The surface covered by this nanobody, on a bacterial YCII-related domain-containing protein, consisted of a helical stretch and the loops around it. It offered exposed phenylalanine, leucine and proline side chains, interspersed with polar and charged groups.

Target sequence: MTTYILTYLGGNQPSDPEEAQKHFEEYRTWLTSLGDAIISPANPLKDTTVISPDGTVTPGSTSEMSGFTIIEANSQQAVIEMAKSCPFLKIGGTLEVSELMQMNTKTKEH

Starting nanobody: ELQLVESGGGLVQAGGSLTVSCAASGFTSNILMEGWSRQAPGKERELVAAITFNRYTAYADTVKGRFTISRDNAKNTLYLQMNSLKPEDTAMYYCAADTFTARGKDLPANTYWGQGTQVTVSG

Predicted starting complex, target first:
Amino acid sequence: MTTYILTYLGGNQPSDPEEAQKHFEEYRTWLTSLGDAIISPANPLKDTTVISPDGTVTPGSTSEMSGFTIIEANSQQAVIEMAKSCPFLKIGGTLEVSELMQMNTKTKEH
Amino acid sequence: ELQLVESGGGLVQAGGSLTVSCAASGFTSNILMEGWSRQAPGKERELVAAITFNRYTAYADTVKGRFTISRDNAKNTLYLQMNSLKPEDTAMYYCAADTFTARGKDLPANTYWGQGTQVTVSG
């Protein structure tokens, strides 16, 4: 079992509150369908701030990342198949799937 | 457990303005969307305004341009500013919060509702 991050980039903003509510309900249904593969289901991001190389601080986002989900699966292909059915794609969003490398720490002993 | 308590309703003249508030207690960080619904006597409940966790807002056509939803994260309080009020805006106004449940086989849809606050617009 390997850990993957699924990141949510871009996507269209609904102007109708009933359409917004339907999207979140479809999203919940999709997450439920992933079952035990979900390690961290929704991690929405707000108030994103950009720090530039010269230390300048500006509001906004360069990646358009709005959140992420952490998934455990047997392969990256399995996560890609899960992602293809995500409702975020239906609102024009883009998904990225990356493996989370397990980094050793100097305090960890088995 | 999330509890929602509305306040700020009352009687106002047509063309006037009013702000209603919704204070959350027992609040969790898993709120994905919040909103205001209203119900007039003999009518179905209408979702009139919503705000997402990342501050995107949506409005029903019946209130667009007159109503503004906002959230104060430091106070865990949701607001609805209502301008240019009309008699047909007379209703009980309810705040609601849609939460996402943590990982599990059964992820129930949890919508929490307040008790409502009455807004009455007289001509």

All structures here were predicted, and every binding outcome was computed from their interfaces rather than measured. Numbering runs sequentially along each chain, not by an antibody scheme, and "position" always refers to the binder.

At the start, the binder's CDR1 lay against target A20, Q21 and F24. CDR2 stretched from target Q13 and P17 across to P44 and D47, while CDR3 covered target R28, L31 and their neighbours.

The first variant changed A to L at position 58, T to W at position 99 and R to N at position 103. Only the alanine had made steady contact, with target S15, D16 and P17. Predicted affinity fell sharply, and no reliable binding pose emerged. Leucine may have crowded a close-fitting site, although the other changes could have contributed.

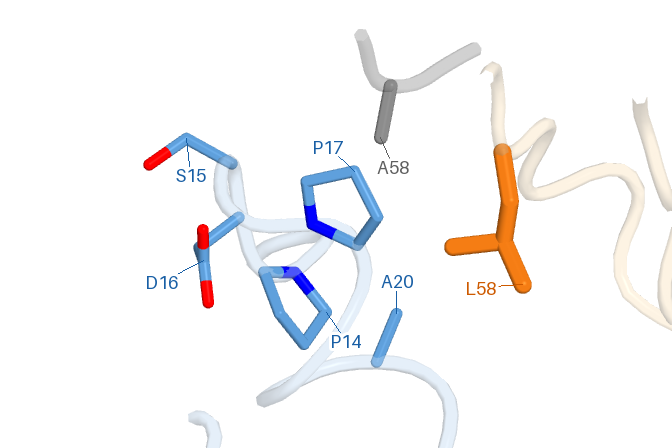
A to L at position 58 near target S15, D16 and P17, with the old side chain gray, the new one orange and target residues blue. Here and below, any dashes link polar atoms that lie close in one sampled model; the description keeps to bonds found in a majority of the models.

The next variant combined R to W at position 103, K to N at position 105 and A to E at position 109. The alanine had rested on target R28, while neither basic residue had a regular partner. This ranked worse than the starting design and could not be placed with confidence. Glutamate near arginine might suggest a salt bridge, but there was no dependable evidence of one.

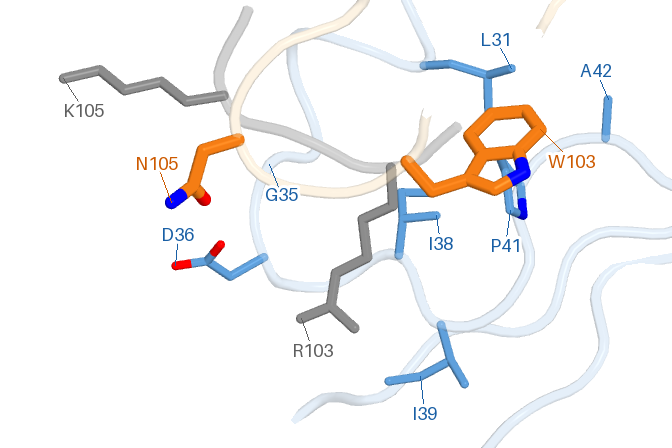
R to W at position 103 and K to N at position 105, near target D36, I38 and P41.

Serine entered twice in the third variant: K to S at position 105 and L to S at position 107. The leucine had leaned against target L31 and T32. The result was a poorer predicted binder with an uncertain pose, plausibly because small, polar serine could not replace leucine's hydrophobic contact.

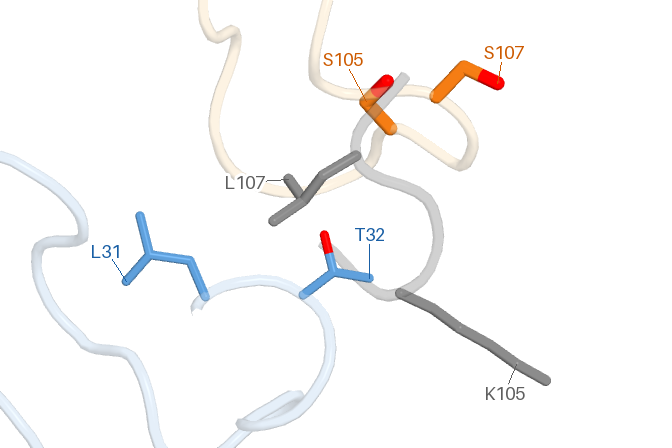
Serines at positions 105 and 107, overlaid on the earlier pose beside target L31 and T32.

Another variant changed R to K at position 103, which lacked a steady contact, and L to V at position 107, again beside target L31 and T32. Predicted affinity hardly moved, and the starting design was kept. Valine touched target L31 and P41, suggesting that a smaller side chain sufficed if it stayed hydrophobic.

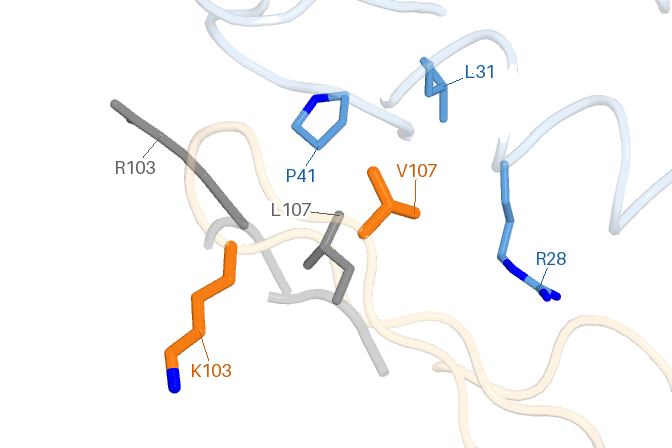
L to V at position 107 and R to K at position 103 near target L31 and P41, with the old binder overlaid on the new pose.

Next came A to Y at position 50, A to I at position 58 and R to Y at position 103. Both alanines had sat against target P17. The variant ranked far worse, with no trustworthy pose. Alanine lets two surfaces approach closely, so larger side chains probably left too little room for the rigid proline.

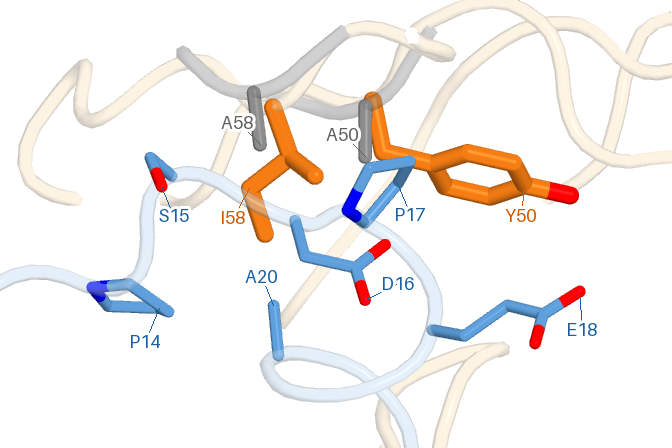
A to Y at position 50 and A to I at position 58, overlaid on the earlier pose around target P17.

The sixth variant paired F to L at position 100 with P to E at position 108. The phenylalanine had contacted target R28, L31, P41 and A42, whereas the proline had no lasting contact. The modelled interface improved, and this became the working design. Leucine touched only target R28 and glutamate found no stable partner, but CDR2 gained contacts: binder F53 reached target S66, and binder Y56 met target N12 and hydrogen-bonded to the G11 backbone. The nanobody may have settled differently, though neither change could be credited alone.

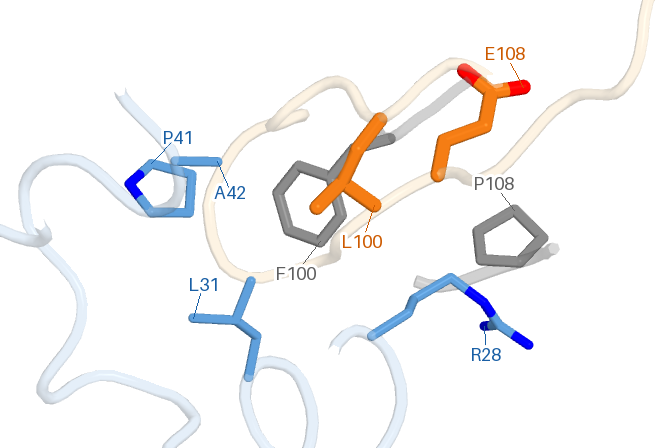
F to L at position 100 and P to E at position 108, with target R28, L31, P41 and A42.

On this background came M to H at position 33 and L to W at position 100. The methionine had covered target A20, Q21 and F24, and the leucine target R28. Predicted affinity fell. Histidine hydrogen-bonded to target Q21 and tryptophan spread over target F24, R28 and L31. However, CDR2, while regaining target S15, lost the S66 contact and the G11 hydrogen bond. A large ring at position 100 may have made local contacts at the expense of the fit elsewhere.

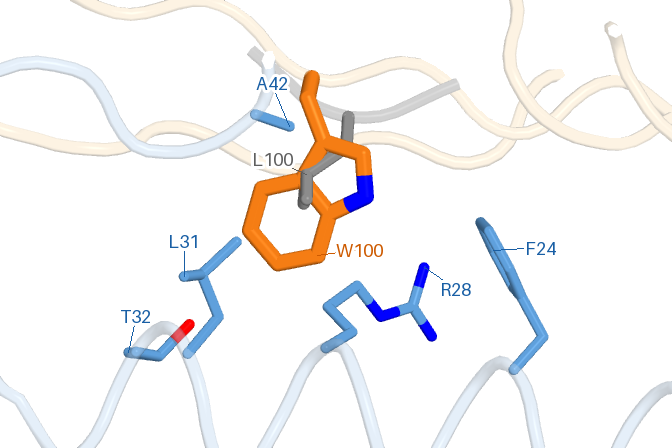
L to W at position 100, beside target F24, R28 and L31.

The eighth variant changed Y to Q at position 56, L to Y at position 100 and K to F at position 105. The original tyrosine had lain along target G11 to P14, the leucine had met target R28, and the lysine had grazed target D36. The combination was predicted to be severely damaging, and its placement was unresolved. Losing the ring against the target loop was one plausible cause, and added bulk at position 100 another.

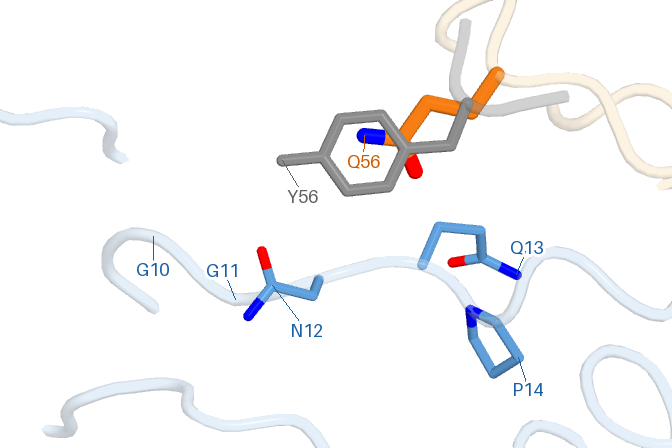
Y to Q at position 56, beside the target loop from G10 to P14.

Three CDR2 changes followed: F to V at position 53, A to H at position 58 and Y to W at position 59. The phenylalanine had contacted target F24, P44, L45 and S66, and the alanine target P14, D16 and P17, while the tyrosine only skimmed the surface. This was a much poorer predicted binder, lacking a credible pose. It may have both emptied a well-filled site and overfilled a tight one.

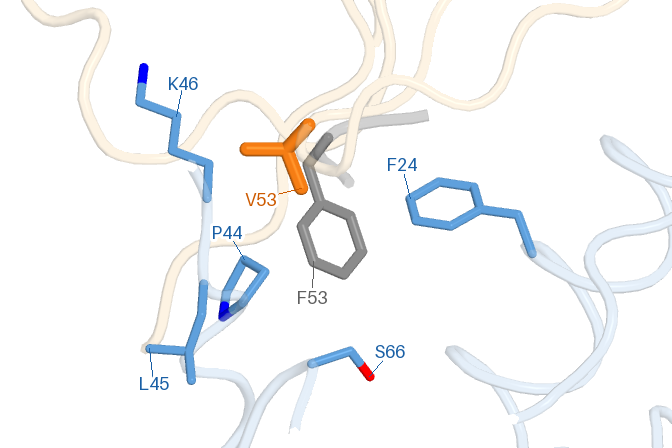
F to V at position 53, among target F24, P44, L45 and S66.

The tenth variant introduced M to L at position 33, D to N at position 98 and T to E at position 111. Methionine had touched target A20, Q21 and F24, aspartate had just reached Q21, and threonine had no consistent partner. Predicted affinity rose, and all three changes joined the working design. Leucine kept target A20 and Q21, asparagine hydrogen-bonded to Q21 and lay against F24, and glutamate brushed Q21. A neutral amide probably suited this partly hydrophobic patch better than a carboxylate, which is costly to bury, but that change was not isolated.

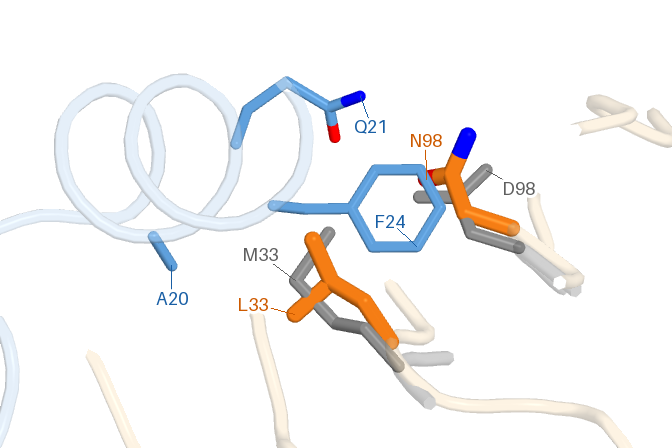
M to L at position 33 and D to N at position 98, facing target A20, Q21 and F24.

Then came F to A at position 53, K to R at position 105 and L to I at position 107. Phenylalanine had covered target P44, L45 and S66, lysine had lightly touched D36 and I38, and leucine had met L31 and P41. The modelled interface deteriorated. Alanine retained only target P44, and despite some new contacts elsewhere, binder Y56 lost its hold on target G11 and N12. The ring at position 53 may have helped to seat CDR2.

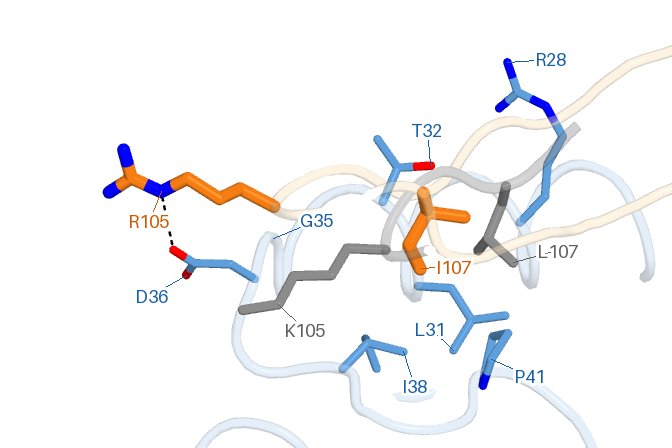
K to R at position 105 and L to I at position 107, near target D36, I38 and P41.

The twelfth variant changed Y to V at position 56, T to H at position 57 and L to I at position 107. Tyrosine had hydrogen-bonded to target G11, threonine had made a backbone hydrogen bond with target Q13, and leucine had touched target L31 and P41. Predicted affinity dropped steeply. Isoleucine preserved leucine's contacts, but both hydrogen bonds disappeared, which pointed to the CDR2 changes as the likelier cause.

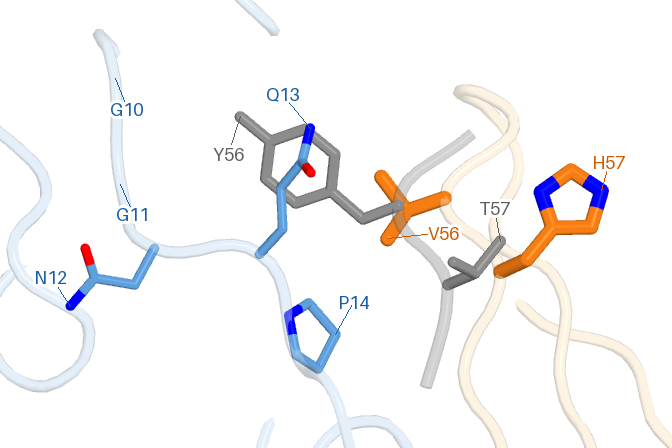
Y to V at position 56 and T to H at position 57, along target G10 to P14.

Another variant combined R to K at position 55, Y to D at position 56 and A to S at position 58. Arginine had formed a salt bridge with target D47, tyrosine had lined target G11 to P14, and alanine had adjoined P14, D16 and P17. It ranked far worse and gave no dependable pose. Short, charged aspartate was probably a poor substitute for the ring, consistent with the earlier nonaromatic replacements there.

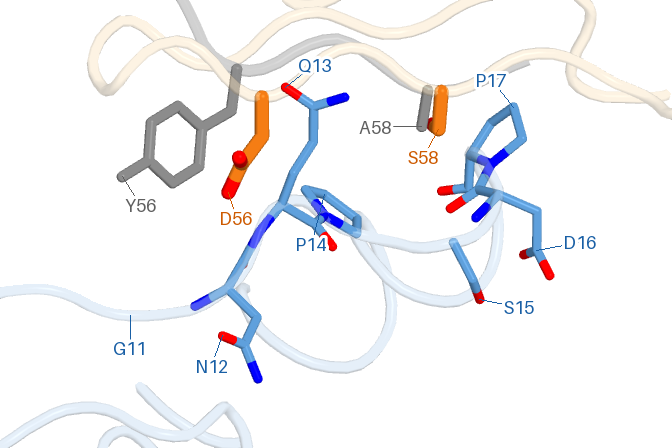
Y to D at position 56 and A to S at position 58, overlaid on the earlier pose along target G11 to P17.

The following pair was L to D at position 33 and N to L at position 54. The old leucine had rested on target A20 and Q21, and the asparagine had made glancing contact with target L45 and S66. A large fall in predicted affinity resulted, leaving the binding geometry uncertain. Burying a charge against the helix may have been costly, though losing asparagine could also have disturbed CDR2.

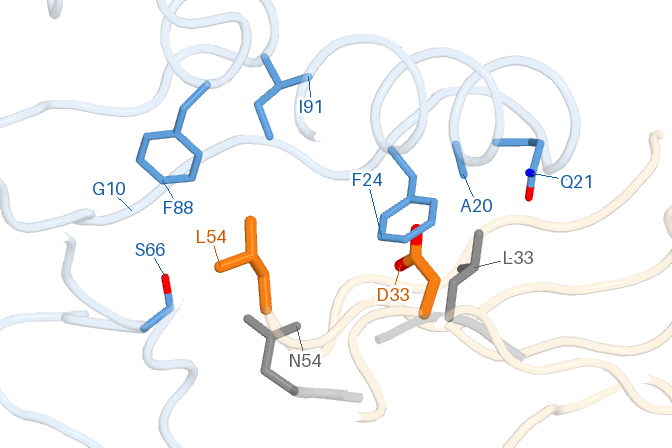
L to D at position 33 and N to L at position 54, with target A20, Q21, F24 and S66.

The fifteenth variant changed L to F at position 32 and L to I at position 100. The first leucine had touched target F24 and P44, the second target R28. The ranking was essentially unchanged, and neither change was adopted. Phenylalanine added target A42 and isoleucine added target F24 and Y27, so wider contact alone did not explain the ranking.

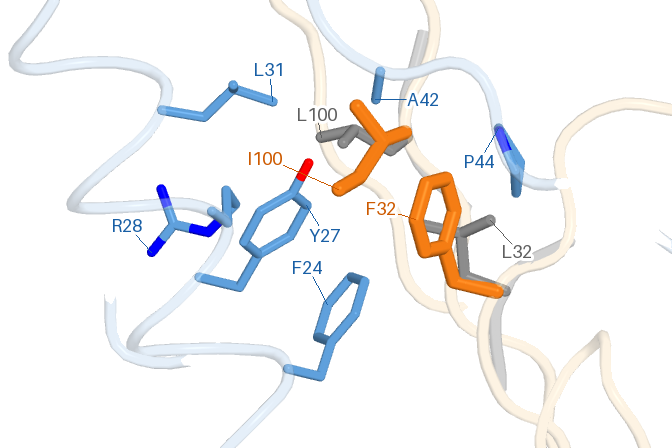
L to F at position 32 and L to I at position 100, near target F24, Y27, R28 and P44.

Next were R to Y at position 55, Y to F at position 56 and A to G at position 109. The old residues had supplied, respectively, the salt bridge to target D47, the hydrogen bond to G11 and a contact with R28. The set was predicted to be tolerated, but was not carried forward. The new tyrosine hydrogen-bonded to target D47, phenylalanine still lined G11 to P14, and glycine scarcely reached R28. At position 56, the ring apparently mattered more than its hydroxyl.

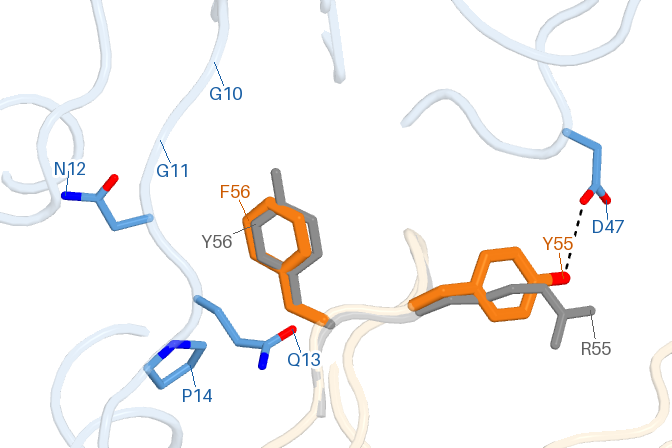
R to Y at position 55 and Y to F at position 56, with target D47 and G10 to P14.

The seventeenth variant changed L to I at position 33, which had faced target A20 and Q21, and L to V at position 107, which had faced target L31 and P41. Predicted affinity held about level, and the working design stayed. Isoleucine shifted to target F24 while valine kept leucine's partners, suggesting some freedom in aliphatic shape at both sites.

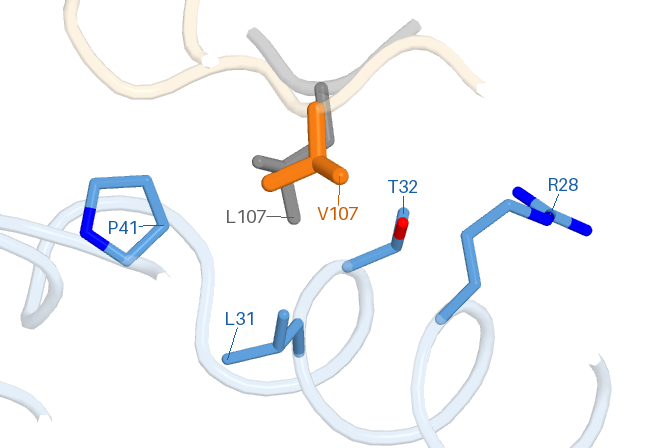
L to V at position 107, beside target L31 and P41.

Another variant paired K to R at position 105 with L to I at position 107. Lysine had brushed target D36 and I38, and leucine had contacted target L31 and P41. It ranked about the same and was not retained. Arginine formed a salt bridge with target D36, perhaps too exposed to add much, and isoleucine kept target L31. The eleventh variant differed from this one only by F to A at position 53, which tied that earlier decline to the missing ring.

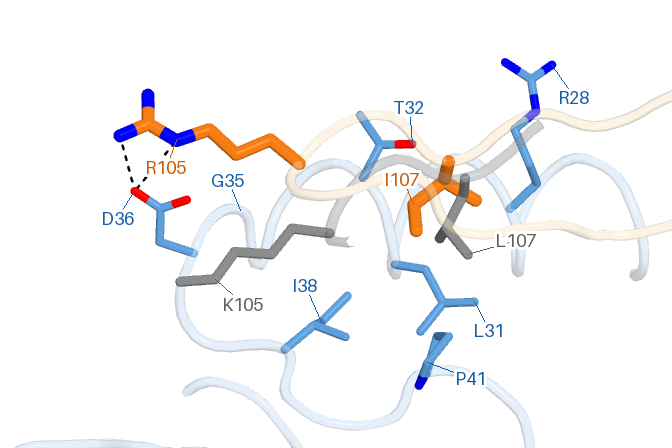
K to R at position 105 and L to I at position 107, with target L31, D36 and P41.

The best design overall was the tenth variant, which ranked far better than the start, although its predicted interface was only moderately confident. Its new binder residues were L33, N98, L100, E108 and E111.

Final sequence: ELQLVESGGGLVQAGGSLTVSCAASGFTSNILLEGWSRQAPGKERELVAAITFNRYTAYADTVKGRFTISRDNAKNTLYLQMNSLKPEDTAMYYCAANTLTARGKDLEANEYWGQGTQVTVSG

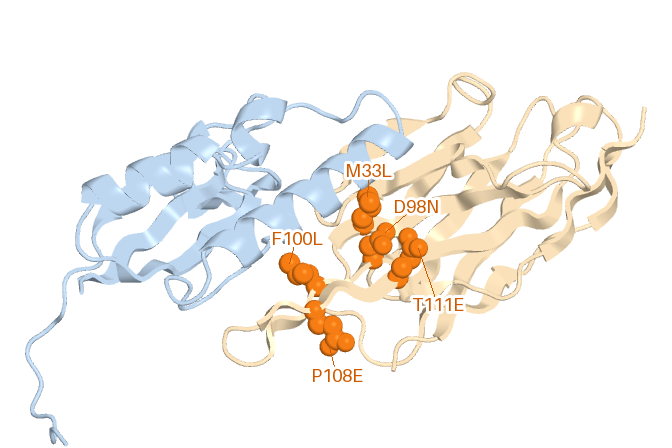
The final complex, with the target pale blue, the binder pale orange and side chains that differ from the start as orange spheres.

Against this target, the predictions favored a CDR2 with two aromatic anchors: phenylalanine at position 53 on target P44, L45 and S66, and tyrosine or phenylalanine at position 56 along target G11 to P14. Alanines at positions 50 and 58 suited the close approach to target P17, and position 55 could meet target D47 through either a salt bridge or a hydrogen bond. Along the helix, the favored designs had aliphatic side chains at positions 33, 100 and 107, and a neutral amide at position 98 facing target Q21 and F24.

The predictions disfavored removing either CDR2 anchor, adding bulk near target P17, or placing aspartate at position 33, a large ring at position 100 or serine at position 107. Apart from the loss of the ring at position 53, these cautions were inferred from changes made in combination.